The binder covers a patch of the Aquabacterium cell wall assembly regulator SMI1 that runs from one face of a helix across several neighboring loops. The surface mixes nonpolar side chains with hydrogen-bonding groups and scattered, mostly negative, charges.

Target sequence: MTSSIWQTFRQETGLALRKAVDPKVLEQAQHALGHPLPPFLLDIYQQHDGQHPAGQPLFLDEYRWLSMQEALREWQVWQTTMAQPDMADMRHTHESCGAPDASVRMDWWNEHWWPLAVSGLGDLLCVDGQPAPGGHLHQIIAVSSAHEARECVADSLTSLFDNAAADLAGDMSDGPG

Starting minibinder, 74 residues: EEYEVRDITRSEIRALKREILEEDPDAIVKVVYFRPEKGERGALVLVYEEDDGEPVIRRQYRFRIDDDAEERRR

Computed backbone of the complex, before any changes:
């Protein structure tokens, strides 16, 4: 991400961006994951630790950028969900899930998916740390809370943020009307 | 926390999730489909509450999916 993107976001006060991530929260998240977050993720959280819950959804008109603490909670919820006894045999649970997107692994949840953003209905955008062979490392995927479909929605975090910044800049168009 | 084992449609599960979120917008609801028996489908619905950085299951529902009932409604 470029510094001009951050200028665009900060000018839009309705986003309600948080300040930079608390180092203690960063340490907690990496401890829970068992590995460091990738440097490019650290870079964005060191600019802003997501949006306050009242902020206008930054991504795709629908997804609010989570703080690192909120992201860790979503990650832990999914880890707990997948640990339920009923899920022990069902990590890759259905034939219909495999139809739509060769770039994303046929998992309900994958511990290498980092919850970046959440919709008002609880669906996630995740940074994909373990794509299928047709995908890109750290592609952005949509993970539904209500069904098994998983799909790539952006090739990279940079693309996702660039699109969000472009959408905000386009709203300032001087065109008639 | 008490399971309810009954036949349900996917549309009814979505309605349940919406009801839970309307009652408690801070809840986190996860729906996962599984196979309790070969040729059968089930759904587990987990409702989490926020508790100082640790997710706690507040309620859970276990359903058998009735795909035939949903088709009959079409």
């Amino acid at each position: 991400m470029t510094s001009s993107i951050w200028q665009t976001f900060r000018q839009e006060t309705g986003l309600a961006l948080r300040k930079a991530v608390d180092p203690k929260v960063l340490e907690q998240a990496q401890h829970a994951l068992g590995h460091p977050l990738p440097p490019f993720l650290l870079d964005i959280y060191q600019q802003h630790d997501g949006q306050h819950p009242a902020g206008q959804p930054l991504f795709l008109d629908e997804y609010r950028w989570l703080s690192m603490q909120e992201a860790l909670r979503e990650w832990q919820v999914w880890q707990t969900t997948m640990a339920q006894p009923d899920m022990a045999d069902m990590r890759h649970t259905h034939e219909s899930c495999g139809a739509p997107d060769a770039s994303v692994r046929m998992d309900w949840w994958n511990e290498h998916w980092w919850p970046l953003a959440v919709s008002g209905l609880g669906d996630l955008l995740c940074v994909d740390g373990q794509p299928a062979p047709g995908g890109h490392l750290h592609q952005i995927i949509a993970v539904s809370s209500a069904h098994e479909a998983r799909e790539c929605v952006a090739d990279s975090l940079t693309s996702l943020f660039d699109n969000a910044a472009a959408d905000l800049a386009g709203d300032m168009s001087d065109g008639p009307g | 926390e008490e399971y309810e084992v009954r036949d349900i449609t996917r549309s009814e599960i979505r309605a349940l999730k919406r009801e839970i979120l309307e009652e408690d917008p801070d809840a986190i609801v996860k729906v996962v489909y599984f196979r309790p028996e070969k040729g059968e489908r089930g759904a587990l619905v987990l409702v989490y509450e926020e508790d100082d950085g640790e997710p706690v299951i507040r309620r859970q529902y276990r359903f058998r999916i009735d795909d035939d009932a949903e088709e009959r409604r079409r």

The binder's three strands lie against the target's Val77, Trp78 and Thr81 and reach Met87 and Trp108, while its helix meets the target's Leu121 and Ser145. Salt bridges form with target residues Arg73, Glu74, Asp86 and Glu148.

All structures and changes in binding here are predictions, with nothing measured. Each mutant is compared with the parent sequence, the best design up to that point.

## Mutant 1: positions 21, 31, 34 and 55

With L21G+V31A+F34A+P55S, the modelled interaction gets much weaker. In the parent, Leu21 touches the target's Leu121, Val31 its Ser145 and Ala146, Phe34 its Asp86 and Met90, and Pro55 its Val77. The mutant cannot be placed reliably. Losing so much nonpolar surface is a likely cause, but no single mutation can be blamed.

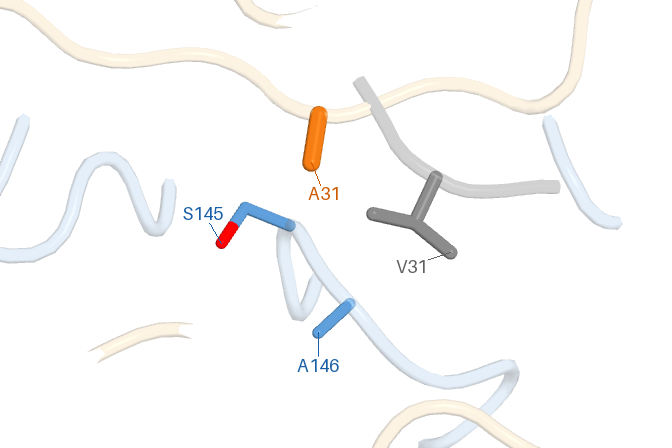
V31A beside target Ser145 and Ala146, with the old side chain gray, the new one orange and target residues blue. Only one of the repeated predictions is pictured each time, with dashes for its possible hydrogen bonds; only those that persist from model to model count as bonds in the text.

## Mutant 2: position 30

K30S is strongly disfavored by the calculation. Lys30, on the binder's first strand, forms a salt bridge with target Glu74 and lies against target Val77 and Trp78. Serine has neither the charge nor the long hydrocarbon stem, which may be why no dependable binding arrangement emerges.

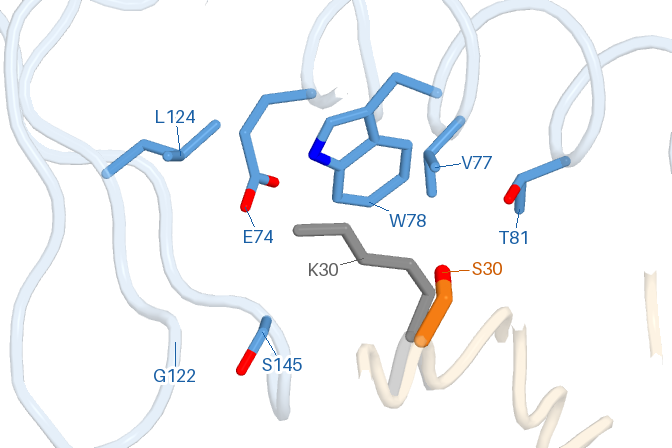
K30S laid onto the parent's pose, near target residues including Glu74, Val77 and Trp78.

## Mutant 3: position 62

R62N underperforms in silico. The parent's Arg62, on the third strand, pairs with target Asp86, whereas the mutant's placement is uncertain. A short, neutral asparagine cannot reproduce that ion pair, a plausible source of the loss.

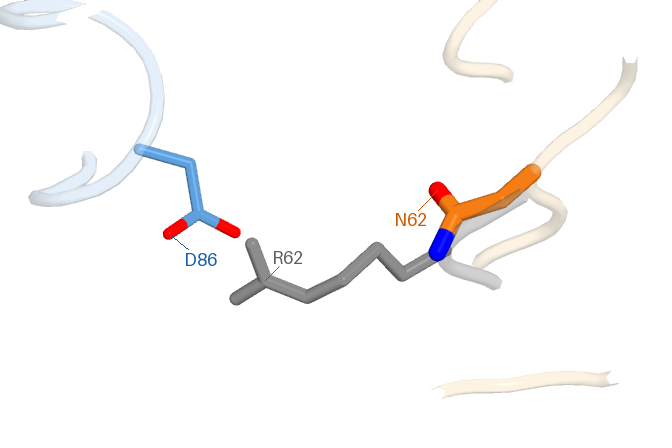
R62N with target Asp86.

## Mutant 4: position 17

K17I makes the modelled interaction stronger and enters the parent sequence. From the binder's helix, Lys17 hydrogen bonds to the target's Ser145 and the backbone of its Leu121. Isoleucine trades these bonds for nonpolar contact with target Leu121 and Ala146. The site seems to suit a hydrophobic group, which costs less to remove from water than a charge does.

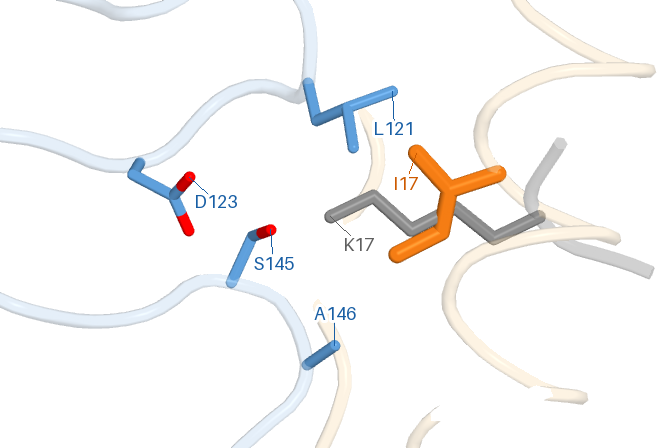
K17I among target Leu121, Asp123, Ser145 and Ala146.

## Mutant 5: positions 10, 28, 32 and 48

R10Y+I28E+V32L+Y48L underperforms by a wide margin in silico, leaving no trustworthy model of the complex. In the parent, Arg10 engages the target's His147 and Glu148, Ile28 its Arg73, Glu74 and Val77, and Val32 its Trp78, Met87 and Trp108, while Tyr48 hydrogen bonds to its Thr81. Lost polar bonds, charge repulsion and crowding could all contribute, and they cannot be separated here.

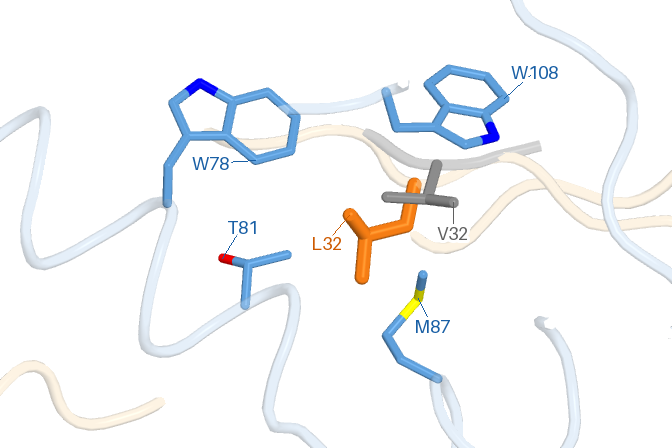
V32L laid onto the parent's pose, with target Trp78, Thr81, Met87 and Trp108.

## Mutant 6: position 46

L46F is favored by the calculation and carried forward. On the binder's second strand, leucine touches target Thr81; phenylalanine also reaches target Gln84, probably covering the surface more fully. Meanwhile, target Asp86 loses its salbridge partner, binder Arg62, and gains a hydrogen bond from binder Gln60. That particular ion pair therefore appears dispensable in this background.

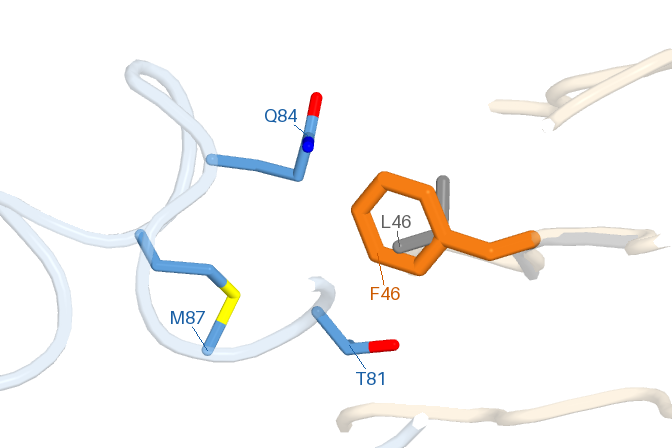
L46F with target Thr81, Gln84 and Met87.

## Mutant 7: position 1

E1K leaves the modelled interaction essentially unchanged, and the parent sequence stays. Neither residue at the binder's N-terminus makes lasting contact with the target, so the charge reversal presumably has little to act on.

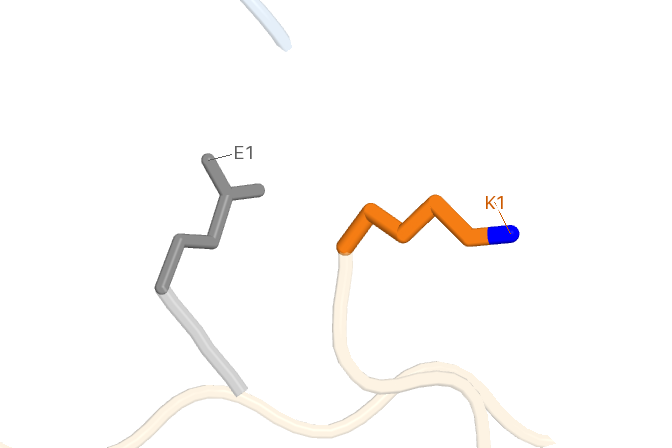
E1K with the old binder laid onto the new pose and no target residue close enough to draw.

## Mutant 8: position 28

I28M outperforms the parent sequence in silico and replaces it. Both side chains sit on the first strand against target Arg73, Glu74 and Val77, so the partners alone do not explain the gain. The longer, flexible methionine may fit them more comfortably. Elsewhere, binder Arg14 and Tyr33 gain hydrogen bonds to target Ser145, although some packing against target Ala146 and Trp108 is lost.

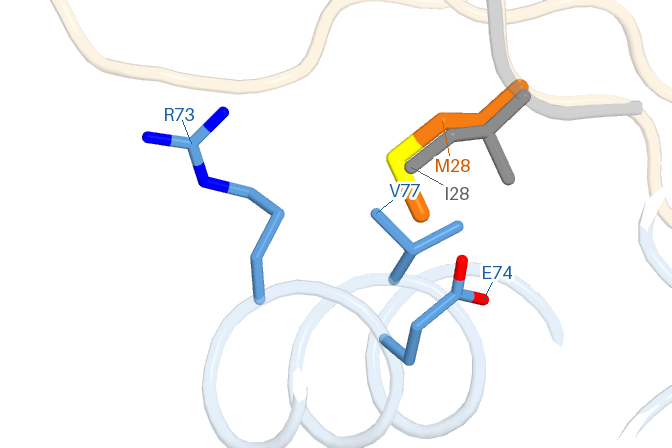
I28M against target Arg73, Glu74 and Val77.

## Mutant 9: position 48

Y48F weakens the modelled interaction. The ring on the binder's second strand still rests against target Val77 and Thr80, but the hydrogen bonds to target Thr81 disappear. Since the two residues differ only by a hydroxyl, that group is probably useful. The recently gained bonds to target Ser145 go as well.

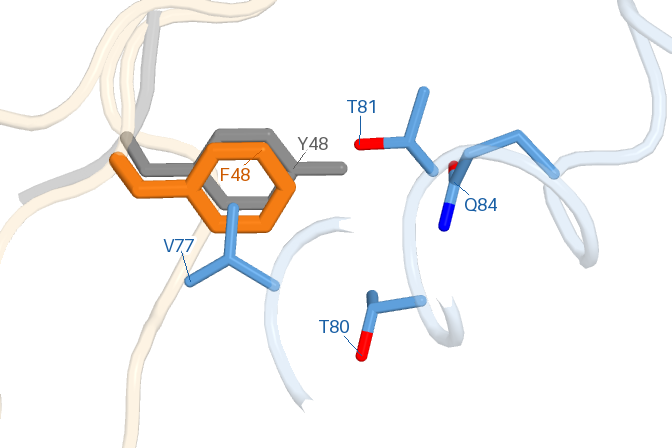
Y48F with target Val77, Thr80, Thr81 and Gln84.

## Mutant 10: position 21

L21N is disfavored by the calculation. Leu21, on the binder's helix, makes hydrophobic contact with target Leu121, while asparagine only grazes target Gly120. Binder Arg14 and Tyr33 also lose their bonds to target Ser145. As at binder position 17, nonpolar side chains seem the better match for this loop.

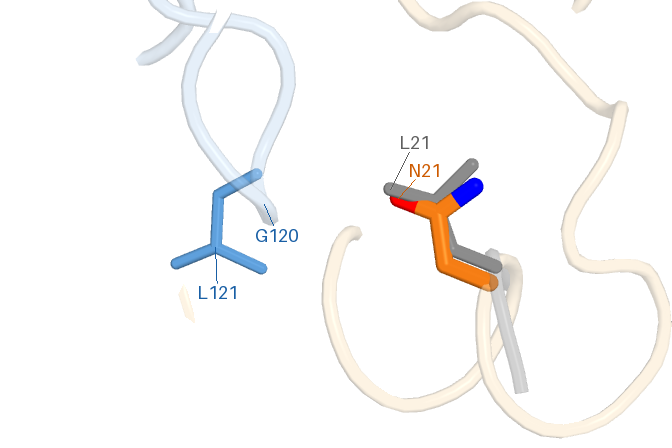
L21N near target Gly120 and Leu121.

## Mutant 11: position 53

G53L comes out level with the parent sequence in silico and is not kept. The glycine, in a binder loop, only brushes target Arg73, and leucine finds no stable partner. A new contact between binder Pro55 and target Gln76 brings no evident benefit.

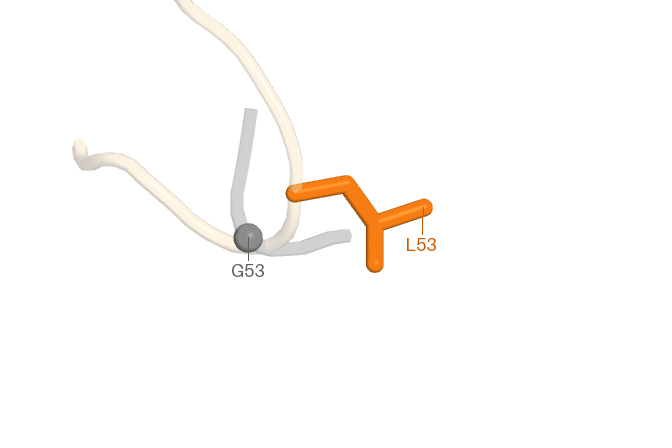
G53L, with no target residue near enough to show.

## Mutant 12: position 30

With K30A, the modelled interaction gets far weaker. Alanine removes the amine that pairs with target Glu74 and most of the chain that covers target Val77 and Trp78, and the binder's position becomes ill defined. A small nonpolar residue thus shares the fate of serine, suggesting that lysine's reach, its charge or both are needed.

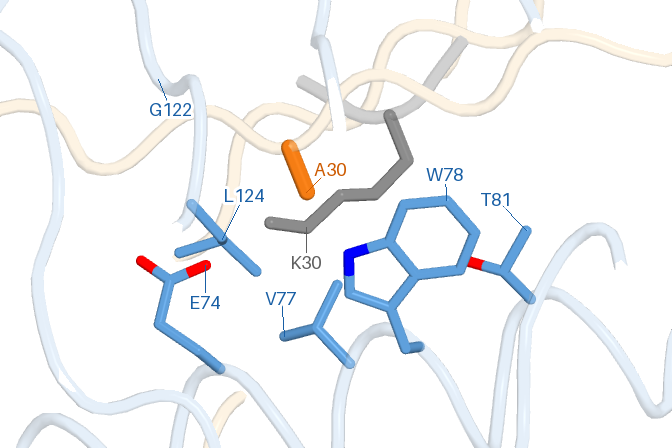
K30A among target residues including Glu74, Val77 and Trp78.

## Mutant 13: position 28

M28V is heavily disfavored by the calculation. Valine only skims target Arg73, Glu74 and Val77, which methionine contacts fully, and the bonds from binder Arg14 and Tyr33 to target Ser145 are lost. With methionine ahead of both isoleucine and valine, side-chain length looks important here.

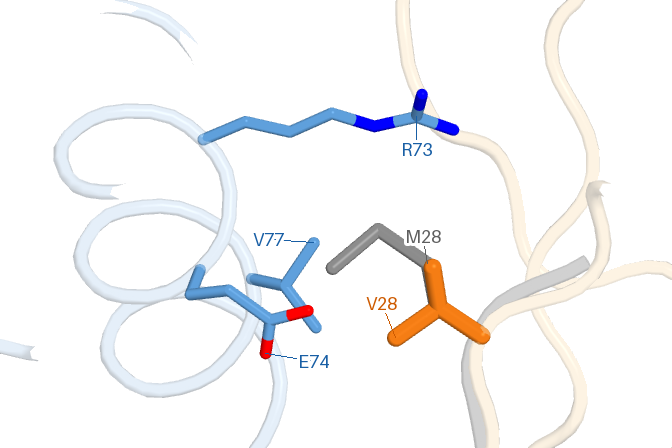
M28V beside target Arg73, Glu74 and Val77.

## Mutant 14: positions 3, 55, 57 and 60

Y3E+P55I+I57L+Q60K strengthens the modelled interaction, and all four mutations join the parent sequence. On the binder's third strand, Ile55 keeps proline's contact with target Val77 and adds target Gln76, while Lys60 replaces a hydrogen bond to target Asp86 with a salt bridge. Binder Arg35 also gains a backbone hydrogen bond to target Ser96.

Binder Leu57 has less contact with target Gln84 than isoleucine does, and position 3 stays off the interface. P55I and Q60K are the likeliest contributors, though neither is tested alone.

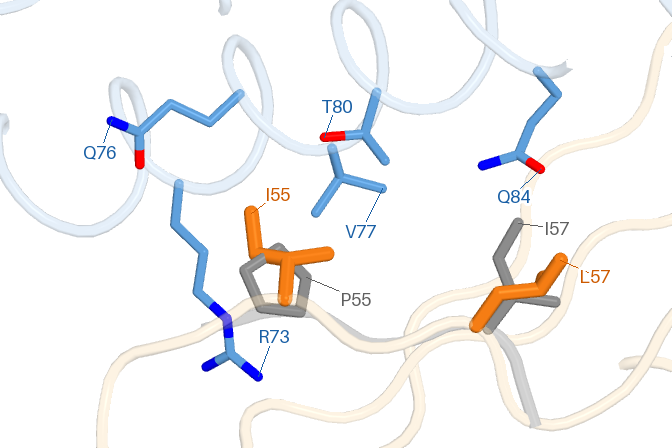
P55I and I57L with target Arg73, Gln76, Val77, Thr80 and Gln84.

## Mutant 15: positions 28, 33, 48 and 60

M28F+Y33R+Y48H+K60L underperforms in silico. Binder Leu60 gives up the salt bridge to target Asp86, and binder His48 still bonds to target Thr81 but no longer to its backbone. Binder Arg33 pairs with target Glu148, yet tyrosine's bond to target Ser145 goes, as does binder Arg41's own pairing with that glutamate. Binder Phe28 stays against the target helix. The polar losses could explain the result, but their shares are unknown.

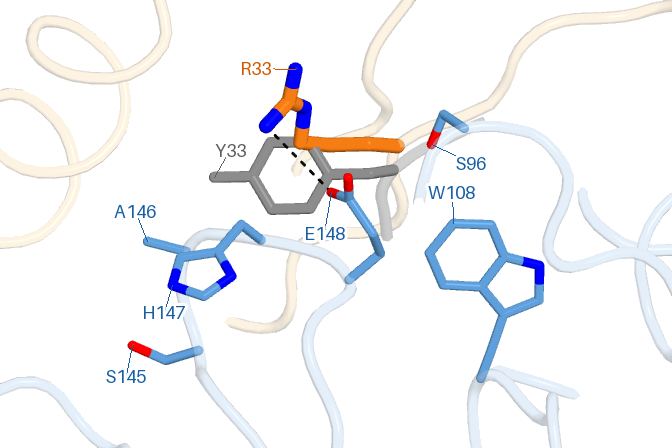
Y33R among target residues including Trp108, Ser145, His147 and Glu148.

## Mutant 16: position 51

D51E makes no appreciable difference to the calculation, so the parent sequence is retained. This second-strand position has no persistent target partner with either acid. The bond from binder Arg35 to target Ser96 disappears, hinting that it contributes little.

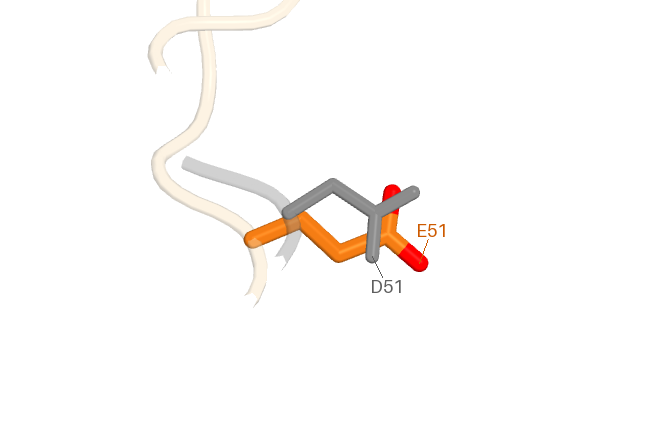
D51E, with no target residue within drawing range.

## Mutant 17: position 48

Y48W gives a weaker modelled interaction. Tryptophan keeps tyrosine's contacts with target Val77, Thr80 and Thr81 and adds target Gln84. It hydrogen bonds to Thr81 but misses that residue's backbone, and the bonds from binder Arg14 and Tyr33 to target Ser145 vanish. Taken with phenylalanine, this suggests that a well-placed hydroxyl matters more than ring size.

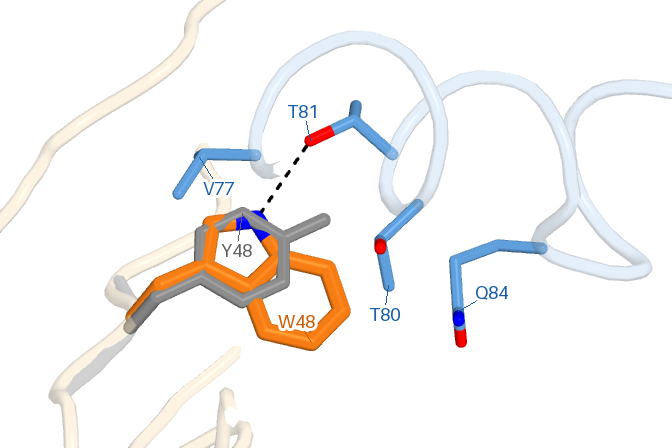
Y48W with target Val77, Thr80, Thr81 and Gln84.

## What this target wants from a binder

The best design is mutant 14, carrying Y3E+K17I+I28M+L46F+P55I+I57L+Q60K. It far outperforms the starting design in silico, and its interface is predicted with confidence.

Final sequence: EEEEVRDITRSEIRALIREILEEDPDAMVKVVYFRPEKGERGALVFVYEEDDGEIVLRRKYRFRIDDDAEERRR

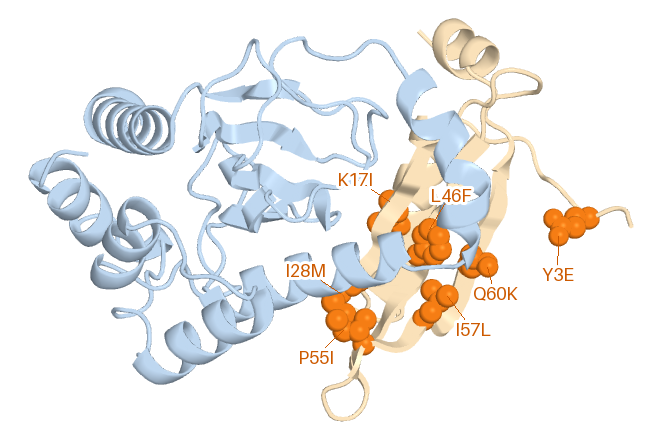
The final complex, with the target pale blue, the binder pale orange and side chains that differ from the start as orange spheres.

Along the target helix, the predictions favor long side chains with the appropriate ends. On the binder, these are Lys30 against the target's Glu74, Val77 and Trp78, Met28 over its Arg73 and Val77, Tyr48 bonded to its Thr81, and Phe46 across its Thr81, Gln84 and Met87. Beside target Leu121, they favor hydrophobic residues at binder positions 17 and 21.

Binder Ile55 near target Gln76 and binder Lys60 opposite target Asp86 are supported only as part of a group. Binder Val32 and Tyr33 engage target Trp108 in the final model, but neither is varied alone.

The calculations argue against shortening binder residues 28 or 30, putting a polar residue at 21, or exchanging Tyr48 for another aromatic. The changes tried at positions 1, 51 and 53, which lack firm target contact, offer no predicted gain.